# Antibody substitutions at the RimP interface

Target, ribosome maturation factor RimP from Bacillota (possibly a single domain): MDRALLRDKDFVRFAGEIVDVSLYKAVDGRKAYQGRLVGIEDGKIILTDEQDNRIEFPREQVAKTKLAVIF

Starting antibody Fv, heavy chain (HC) and light chain (LC): VH: QVQLQQPGTELVKPGASVKLSCKASGYTFTDSAMHWVKQRPGQGLEWIGHIFPDFGITNYNEKFKRMATLTVDKSSSTAYMQLSSLTSEDSAVYYCARGMRGDALIMDYWGQGTSVTVSS VL: EIQMTQTTSSLSASLGDRVTISCRASQDIDNELNWYQQKPDGTVKLLIYYASNLESGVPSRFSGSGSGTDYSLTISNLEQEDIATYFCQQSDSLPITFGGGTKLEIK

Modelled complex:
Amino acid sequence: MDRALLRDKDFVRFAGEIVDVSLYKAVDGRKAYQGRLVGIEDGKIILTDEQDNRIEFPREQVAKTKLAVIF
Amino acid sequence: QVQLQQPGTELVKPGASVKLSCKASGYTFTDSAMHWVKQRPGQGLEWIGHIFPDFGITNYNEKFKRMATLTVDKSSSTAYMQLSSLTSEDSAVYYCARGMRGDALIMDYWGQGTSVTVSS
Amino acid sequence: EIQMTQTTSSLSASLGDRVTISCRASQDIDNELNWYQQKPDGTVKLLIYYASNLESGVPSRFSGSGSGTDYSLTISNLEQEDIATYFCQQSDSLPITFGGGTKLEIK
């Protein structure tokens, strides 16, 4: 799957799927994150990692979100 | 064998609140959104909102935002909807429904519904 | 918000018939149209998603078609168990909205 998430509804409809998030500027030394999409709330894209830790990115800091390709 | 268990009936007085439950089984509760849908006789189906159990993230239909509150208890795999300040217009069947994998805006499994009656 | 219209509120047909139920959206929904069956006991199940994809476990006598604003559900070879109300639902925009339903009865 190669579908980019462009509209707010995409962050709702693909909740539960693994996504790749690219940032305009690094956060914690990283510009790329992969996690389970939880959704979007208050302008923030929300993921979880393998330990179910919450990871949030303000929408304006995110350059691109895509459904992950799992090898 | 996905199942969503809802109580059959609730009787409530006008002005009161009710908390409806939806107990999920047969899948990983935290992987999917849970929707709530209202059905009054003759009015069809109305989407109230949904909650994604991870961290309780919600989206509401603006029409219901002031009276409905969605929560979950992850430890019991149970979703809840609290409806407040009930009137006779709130008498209806309320369904919970699971969001489909690959598109959470589609509801692939439904509970049997709870019939809420608001009576004087 | 997108309005979904099912003009026919009830429909009567005979066993073995082919029936078509129509659904119209107030704007183009790009095949993001889903169909649900509600049995008389209140049991609801997903039949069709994305206009034409048959959900697993649904009999092949059910099919969906349409595009843009106009969509249809077709039931071929009507059976007694198909007595139900059928709802369309758009998933193109929030809030999610449903058609008013078409109640199907057997003569």

Numbering is sequential along each chain, and antibody residues carry an HC or LC prefix. The site combined a target helix bearing Lys9, Val12 and Arg13, the adjoining Ala15, Gly16 and Glu17, and a strand surface around Val38, Ile46 and Thr48. CDR-H3 and the LC met the helix, while CDR-H2 lay against the strands. All structures and outcomes came from comparing computed models, and none was measured.

## HC Gly102His

With HC Gly102His, the antibody was predicted to bind more strongly. Glycine had offered target Glu17 only a backbone hydrogen bond; histidine kept it and added one from its side chain, a plausible source of the gain. HC Arg101 lost its salt bridge to Glu17, while LC Asp92 gained one to target Arg7. This candidate became the working design.

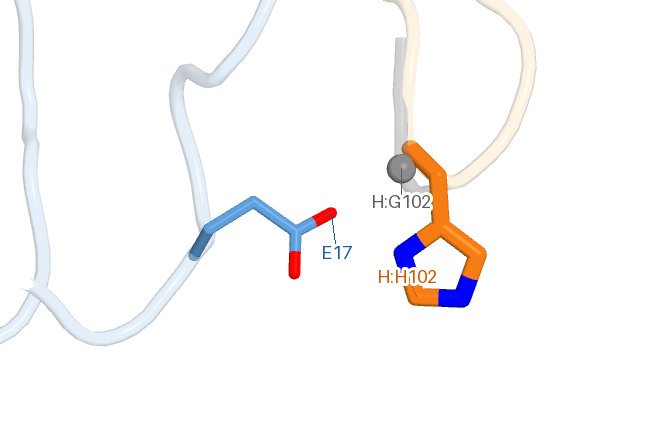
HC Gly102His beside Glu17, with the old side chain in gray, the new one in orange and target residues in blue. Only one of the repeated predictions is pictured each time, with dashes for its possible hydrogen bonds; a bond that most other predictions lack is treated as absent in the text.

## HC Asn59Ile

HC Asn59Ile left predicted binding about level with the working design. Asparagine had only grazed target Val12 and Ile40. Isoleucine packed against Val12, but LC Leu94 lost its contact there, so one hydrophobic contact may simply have replaced another. The substitution was dropped.

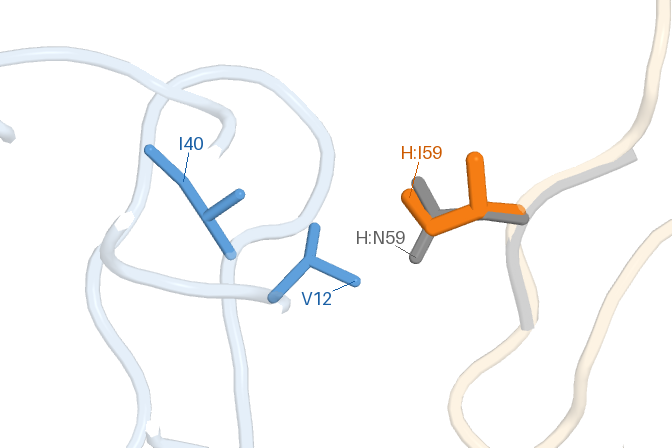
HC Asn59Ile with target Val12 and Ile40.

## LC Glu32Tyr

In the models, LC Glu32Tyr appeared to boost binding. Glutamate's salt bridges to target Lys9 and Arg13 gave way to tyrosine packing against Arg13, and LC Asp92 gained a backbone hydrogen bond to that arginine. Arginine's flat guanidinium group suits an aromatic neighbor, which may have been worth more than another acid. The substitution was carried forward.

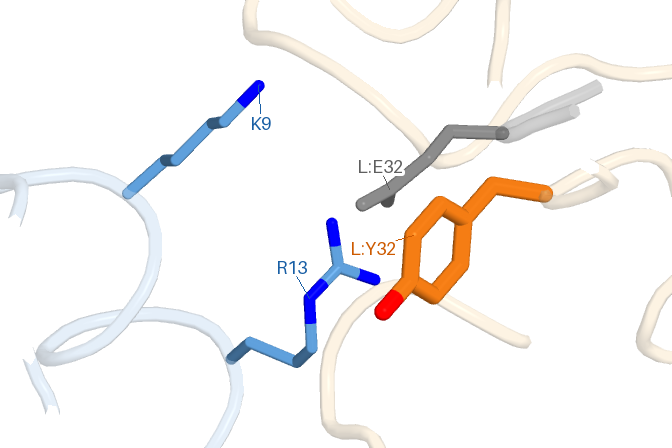
LC Glu32Tyr with target Lys9 and Arg13.

## HC Asp103Glu

HC Asp103Glu sharply reduced predicted binding. Aspartate had packed against target Arg13 and formed a salt bridge with it; with glutamate, the complex could not be modelled reliably. Since the charge was unchanged, the extra methylene probably spoiled a close geometric fit. HC Asp103 stayed.

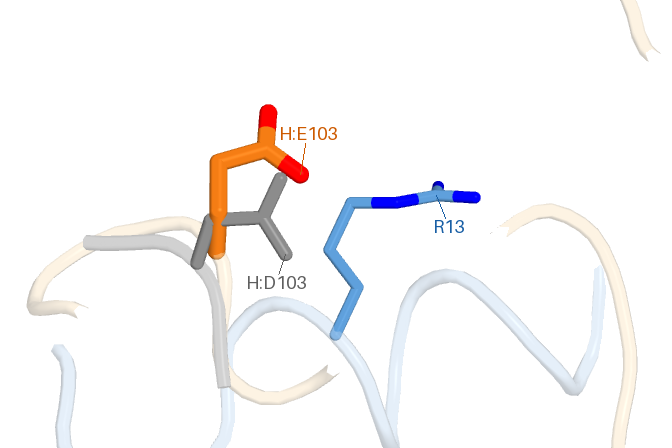
HC Asp103Glu at target Arg13.

## HC Phe55Glu, HC Leu105Glu and LC Tyr32Glu

Together, HC Phe55Glu, HC Leu105Glu and LC Tyr32Glu were a heavy loss for predicted binding. HC Phe55 had covered target Val38, Thr48 and Arg54, while HC Leu105 and LC Tyr32 had flanked Arg13. No dependable pose emerged. Replacing so much packing surface with charge was probably costly even near arginines, though no single substitution could be blamed. None was kept.

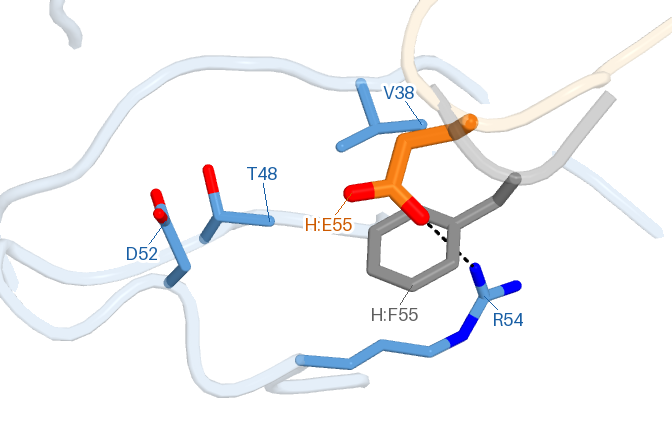
HC Phe55Glu with target Val38, Thr48, Asp52 and Arg54.

## HC Ile57Asn, HC Arg101Gln and LC Ser91Asp

The candidate carrying HC Ile57Asn, HC Arg101Gln and LC Ser91Asp was predicted to bind far less strongly. HC Asn57 traded packing on target Val38 for a hydrogen bond to its backbone, and HC Gln101, like the arginine, scarcely reached Glu17. LC Asp91 added a salt bridge to Arg13, but HC His102 lost contact with Phe71. The new polar bonds apparently did not offset the losses, and the set was discarded.

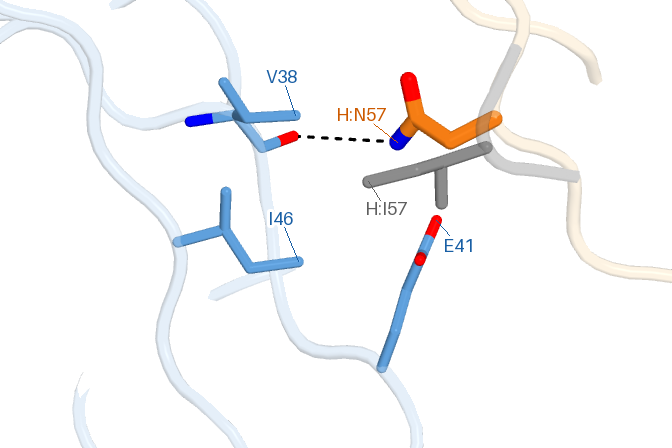
HC Ile57Asn with target Val38, Glu41 and Ile46.

## HC His102Asp, HC Leu105Pro and LC Asp92Tyr

With HC His102Asp, HC Leu105Pro and LC Asp92Tyr, computed binding deteriorated badly, and the antibody could not be placed with confidence. The original residues had engaged target Glu17 and Phe71, Arg13, and Lys9, respectively. An acid facing Glu17, a proline constraining CDR-H3 and a lost salt bridge to Lys9 were all plausible causes. The working design stood.

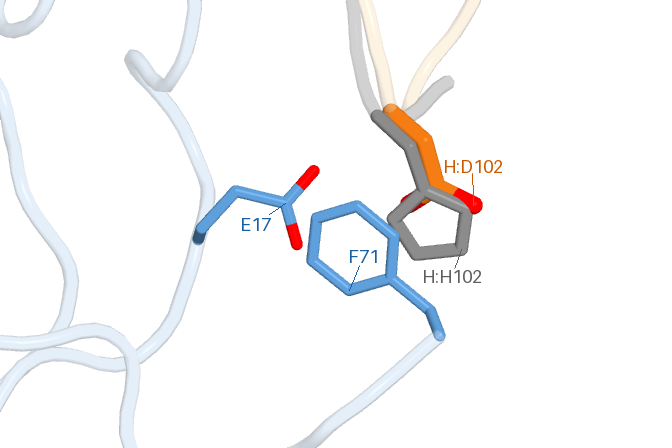
HC His102Asp laid onto the earlier design's pose, with target Glu17 and Phe71.

## HC Phe52Tyr

HC Phe52Tyr appeared to compromise modelled binding. Phenylalanine had packed on target Val12 and Ala15. Tyrosine kept Ala15, exchanged Val12 for Gly16 and Val38, and hydrogen-bonded to Arg36. These contacts did not explain the decline, although desolvating the hydroxyl may have carried a cost. HC Phe52 was retained.

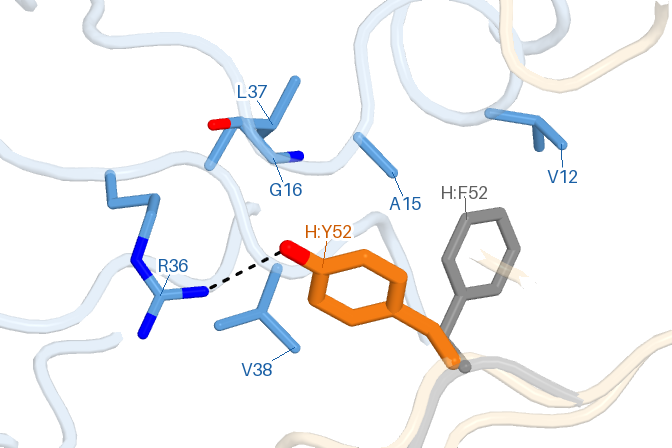
HC Phe52Tyr among target Val12, Ala15, Gly16, Arg36 and Val38.

## HC Asp103Gln, HC Ala104Ile and LC Ser91Asp

Combining HC Asp103Gln, HC Ala104Ile and LC Ser91Asp reduced predicted binding. HC Gln103 lost the salt bridge to target Arg13 and only brushed it, while LC Asp91 formed a bridge of its own. HC Ile104 kept the backbone hydrogen bond to Arg13 and added packing on Val12. The relocated acid may have compensated only partly, but the effects could not be separated. The candidate was set aside.

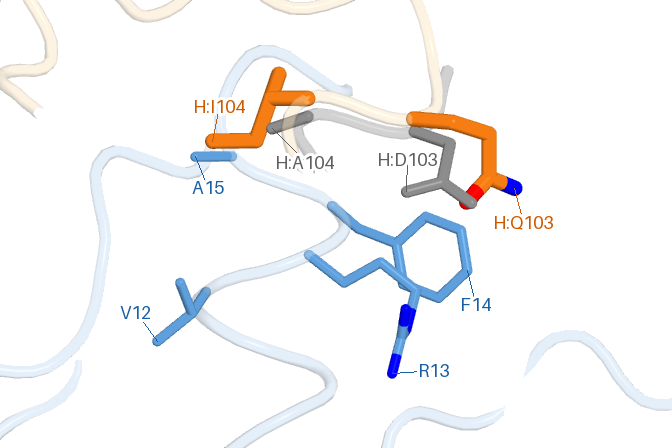
HC Ala104Ile and HC Asp103Gln with target Val12, Arg13, Phe14 and Ala15.

## HC Asp54Leu

HC Asp54Leu came out ahead in predicted binding. Aspartate had formed a salt bridge with target Arg36; leucine instead packed on Val38 and Thr48. HC Phe52 moved from Val12 onto Gly16 and Val38, and HC Phe55 reached Ile46. This strand surface seemed to reward nonpolar coverage more than an ion pair. The substitution joined the working design.

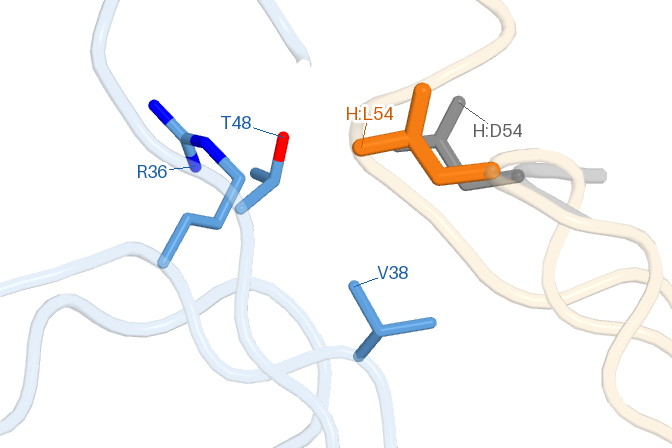
HC Asp54Leu with target Arg36, Val38 and Thr48.

## HC Leu105Phe

With HC Leu105Phe, the antibody was expected to bind about as strongly as before. Leucine had packed on target Arg13, and the larger ring also reached Lys9 and Val12. LC Leu94 lost its Val12 contact, however, perhaps cancelling the benefit. The working design was unchanged.

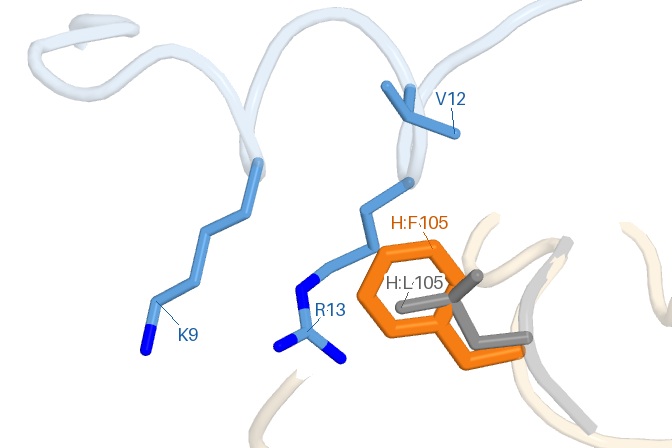
HC Leu105Phe with target Lys9, Val12 and Arg13.

## HC Phe55Leu, HC Ala104Gln and HC Leu105Phe

With HC Phe55Leu, HC Ala104Gln and HC Leu105Phe together, computed binding improved over the working design. HC Leu55 still covered target Val38, Thr48 and Arg54, though not Ile46. HC Gln104 preserved the Arg13 contacts, packed on Ala15 and hydrogen-bonded to its backbone. HC Phe105 again spanned Lys9, Val12 and Arg13, and LC Ser93 gained a hydrogen bond to Lys9. Because HC Leu105Phe alone had been neutral, the gain probably involved the other substitutions or the combination. All three were carried forward.

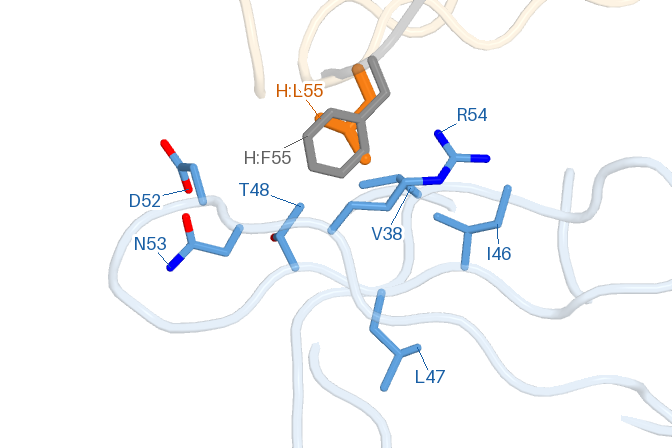
HC Phe55Leu with target Val38, Ile46, Thr48 and Arg54.

## HC Phe52Ile

In the predictions, HC Phe52Ile severely compromised binding. Phenylalanine had lain across target Ala15, Gly16 and Val38, whereas isoleucine reached only Ala15. The pose shifted, with HC Leu54 and HC Leu55 both losing Thr48 and the latter also losing Val38. A branched side chain apparently could not seat CDR-H2 as the flat ring did. The substitution was dropped.

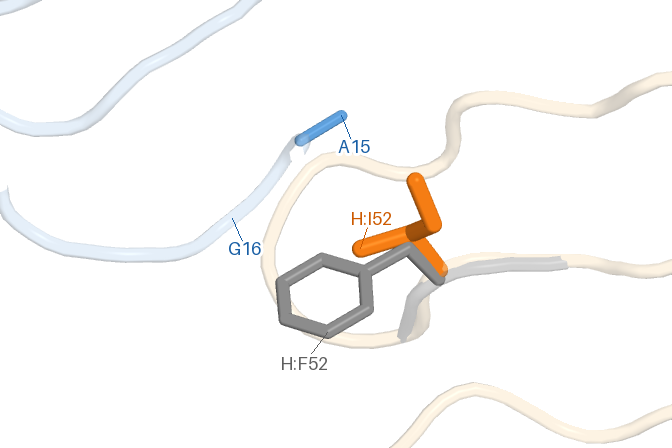
HC Phe52Ile with target Ala15 and Gly16, the old binder laid onto the new pose.

## HC Asp103Ser

HC Asp103Ser greatly reduced predicted binding and left no trustworthy pose. Short, neutral serine could not reproduce aspartate's salt bridge to target Arg13. Together with the glutamate and glutamine candidates, this suggested that both charge and length mattered. HC Asp103 remained.

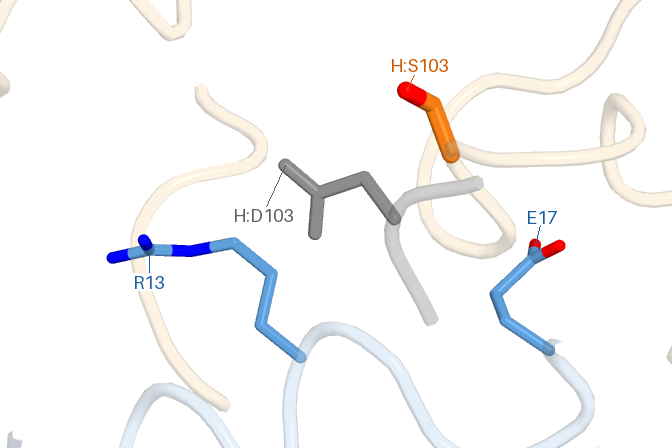
HC Asp103Ser with target Arg13 and Glu17.

## HC Phe105Trp, LC Asp92Tyr and LC Ser93Glu

The set HC Phe105Trp, LC Asp92Tyr and LC Ser93Glu was a major setback for modelled binding. HC Trp105 touched the same helix residues as phenylalanine. LC Tyr92 kept the backbone hydrogen bonds to target Lys9 and Arg13 but lost the Lys9 salt bridge, and LC Glu93 lost serine's hydrogen bond to Lys9. HC His102 also left Phe71. A looser hold on Lys9 may have contributed, though crowding by tryptophan could not be excluded. None was kept.

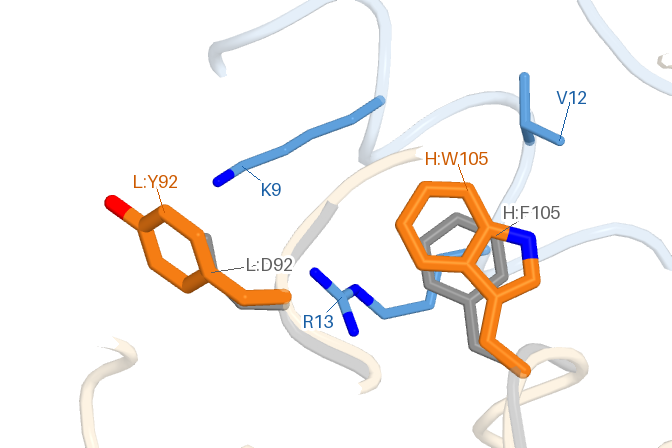
HC Phe105Trp and LC Asp92Tyr with target Lys9, Val12 and Arg13.

## HC Ile57Tyr

With HC Ile57Tyr, the antibody was predicted to bind less strongly. Isoleucine had by then only skimmed the strands. Tyrosine packed on target Val38, Gly39 and Ile40 and hydrogen-bonded to the Ile40 backbone, while HC His102 lost Phe71. The richer local contacts did not account for the decline, and the candidate was set aside.

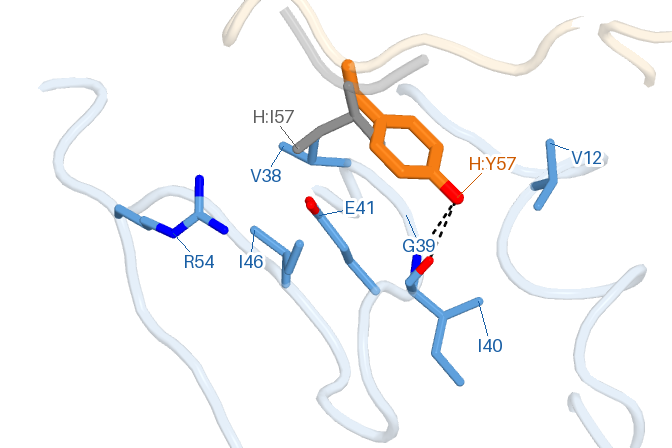
HC Ile57Tyr with target Val38, Gly39, Ile40 and their neighbors.

## HC Phe52Asn

With HC Phe52Asn, predicted binding fell steeply. Packing on target Ala15, Gly16 and Val38 was replaced by a hydrogen bond to the Val38 backbone. HC Leu54 lost Arg36, HC Leu55 lost Thr48 and HC His102 lost Phe71. As with isoleucine, removing the ring seemed to loosen its neighbors. HC Phe52 stayed.

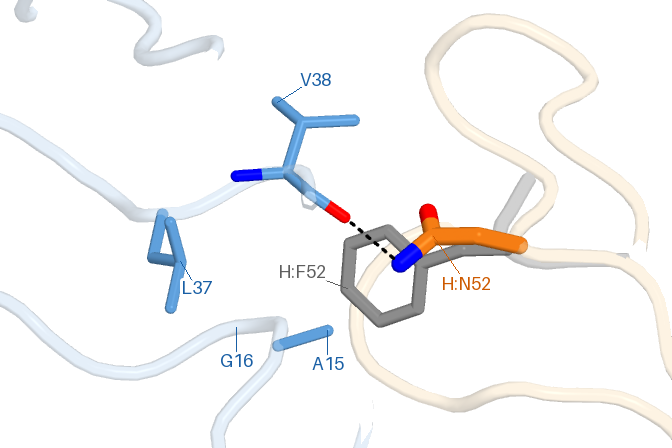
HC Phe52Asn with target Ala15, Gly16, Leu37 and Val38.

## The resulting design

The best design overall: VH: QVQLQQPGTELVKPGASVKLSCKASGYTFTDSAMHWVKQRPGQGLEWIGHIFPLLGITNYNEKFKRMATLTVDKSSSTAYMQLSSLTSEDSAVYYCARGMRHDQFIMDYWGQGTSVTVSS VL: EIQMTQTTSSLSASLGDRVTISCRASQDIDNYLNWYQQKPDGTVKLLIYYASNLESGVPSRFSGSGSGTDYSLTISNLEQEDIATYFCQQSDSLPITFGGGTKLEIK

It carried HC Asp54Leu, HC Phe55Leu, HC Gly102His, HC Ala104Gln, HC Leu105Phe and LC Glu32Tyr. Its interface was modelled with confidence, and its predicted binding was far better than the starting antibody's.

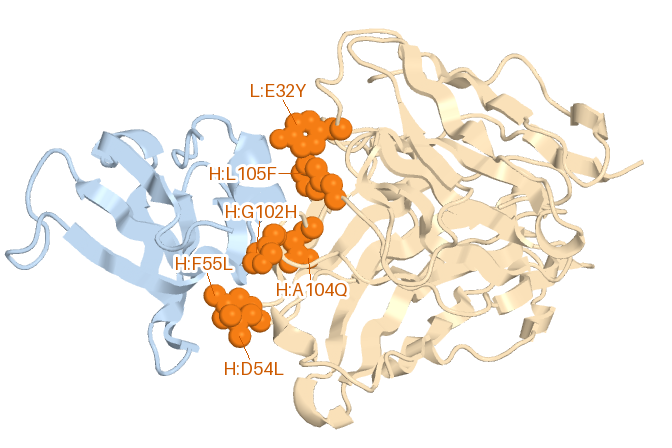
The whole final complex, with the target in pale blue, the binder in pale orange and side chains that differ from the start as orange spheres.

## What RimP wants from a binder

On the helix, the predictions favored enclosing target Arg13 with a short acid at HC 103, an aromatic ring at LC 32, leucine or phenylalanine at HC 105, and backbone hydrogen bonds from HC 104, LC 91 and LC 92. LC Asp92 and LC Ser93 held Lys9. Beside the helix, histidine at HC 102 suited Glu17, and glutamine at HC 104 reached the Ala15 backbone, although neither that glutamine nor the Lys9 partners were tested alone.

Toward the strands, the predictions favored nonpolar coverage: phenylalanine at HC 52 over Ala15, Gly16 and Val38, with leucine at HC 54 and leucine or phenylalanine at HC 55 over Val38 and Thr48.

They disfavored replacing HC Phe52 or HC Asp103, even conservatively, placing tyrosine at HC 57, and combinations that stripped away packing or the Lys9 salt bridge. Nearby basic residues were not reason enough to use an acid: at LC 32 and HC 54, packing side chains gave better predicted binding than salt bridges did.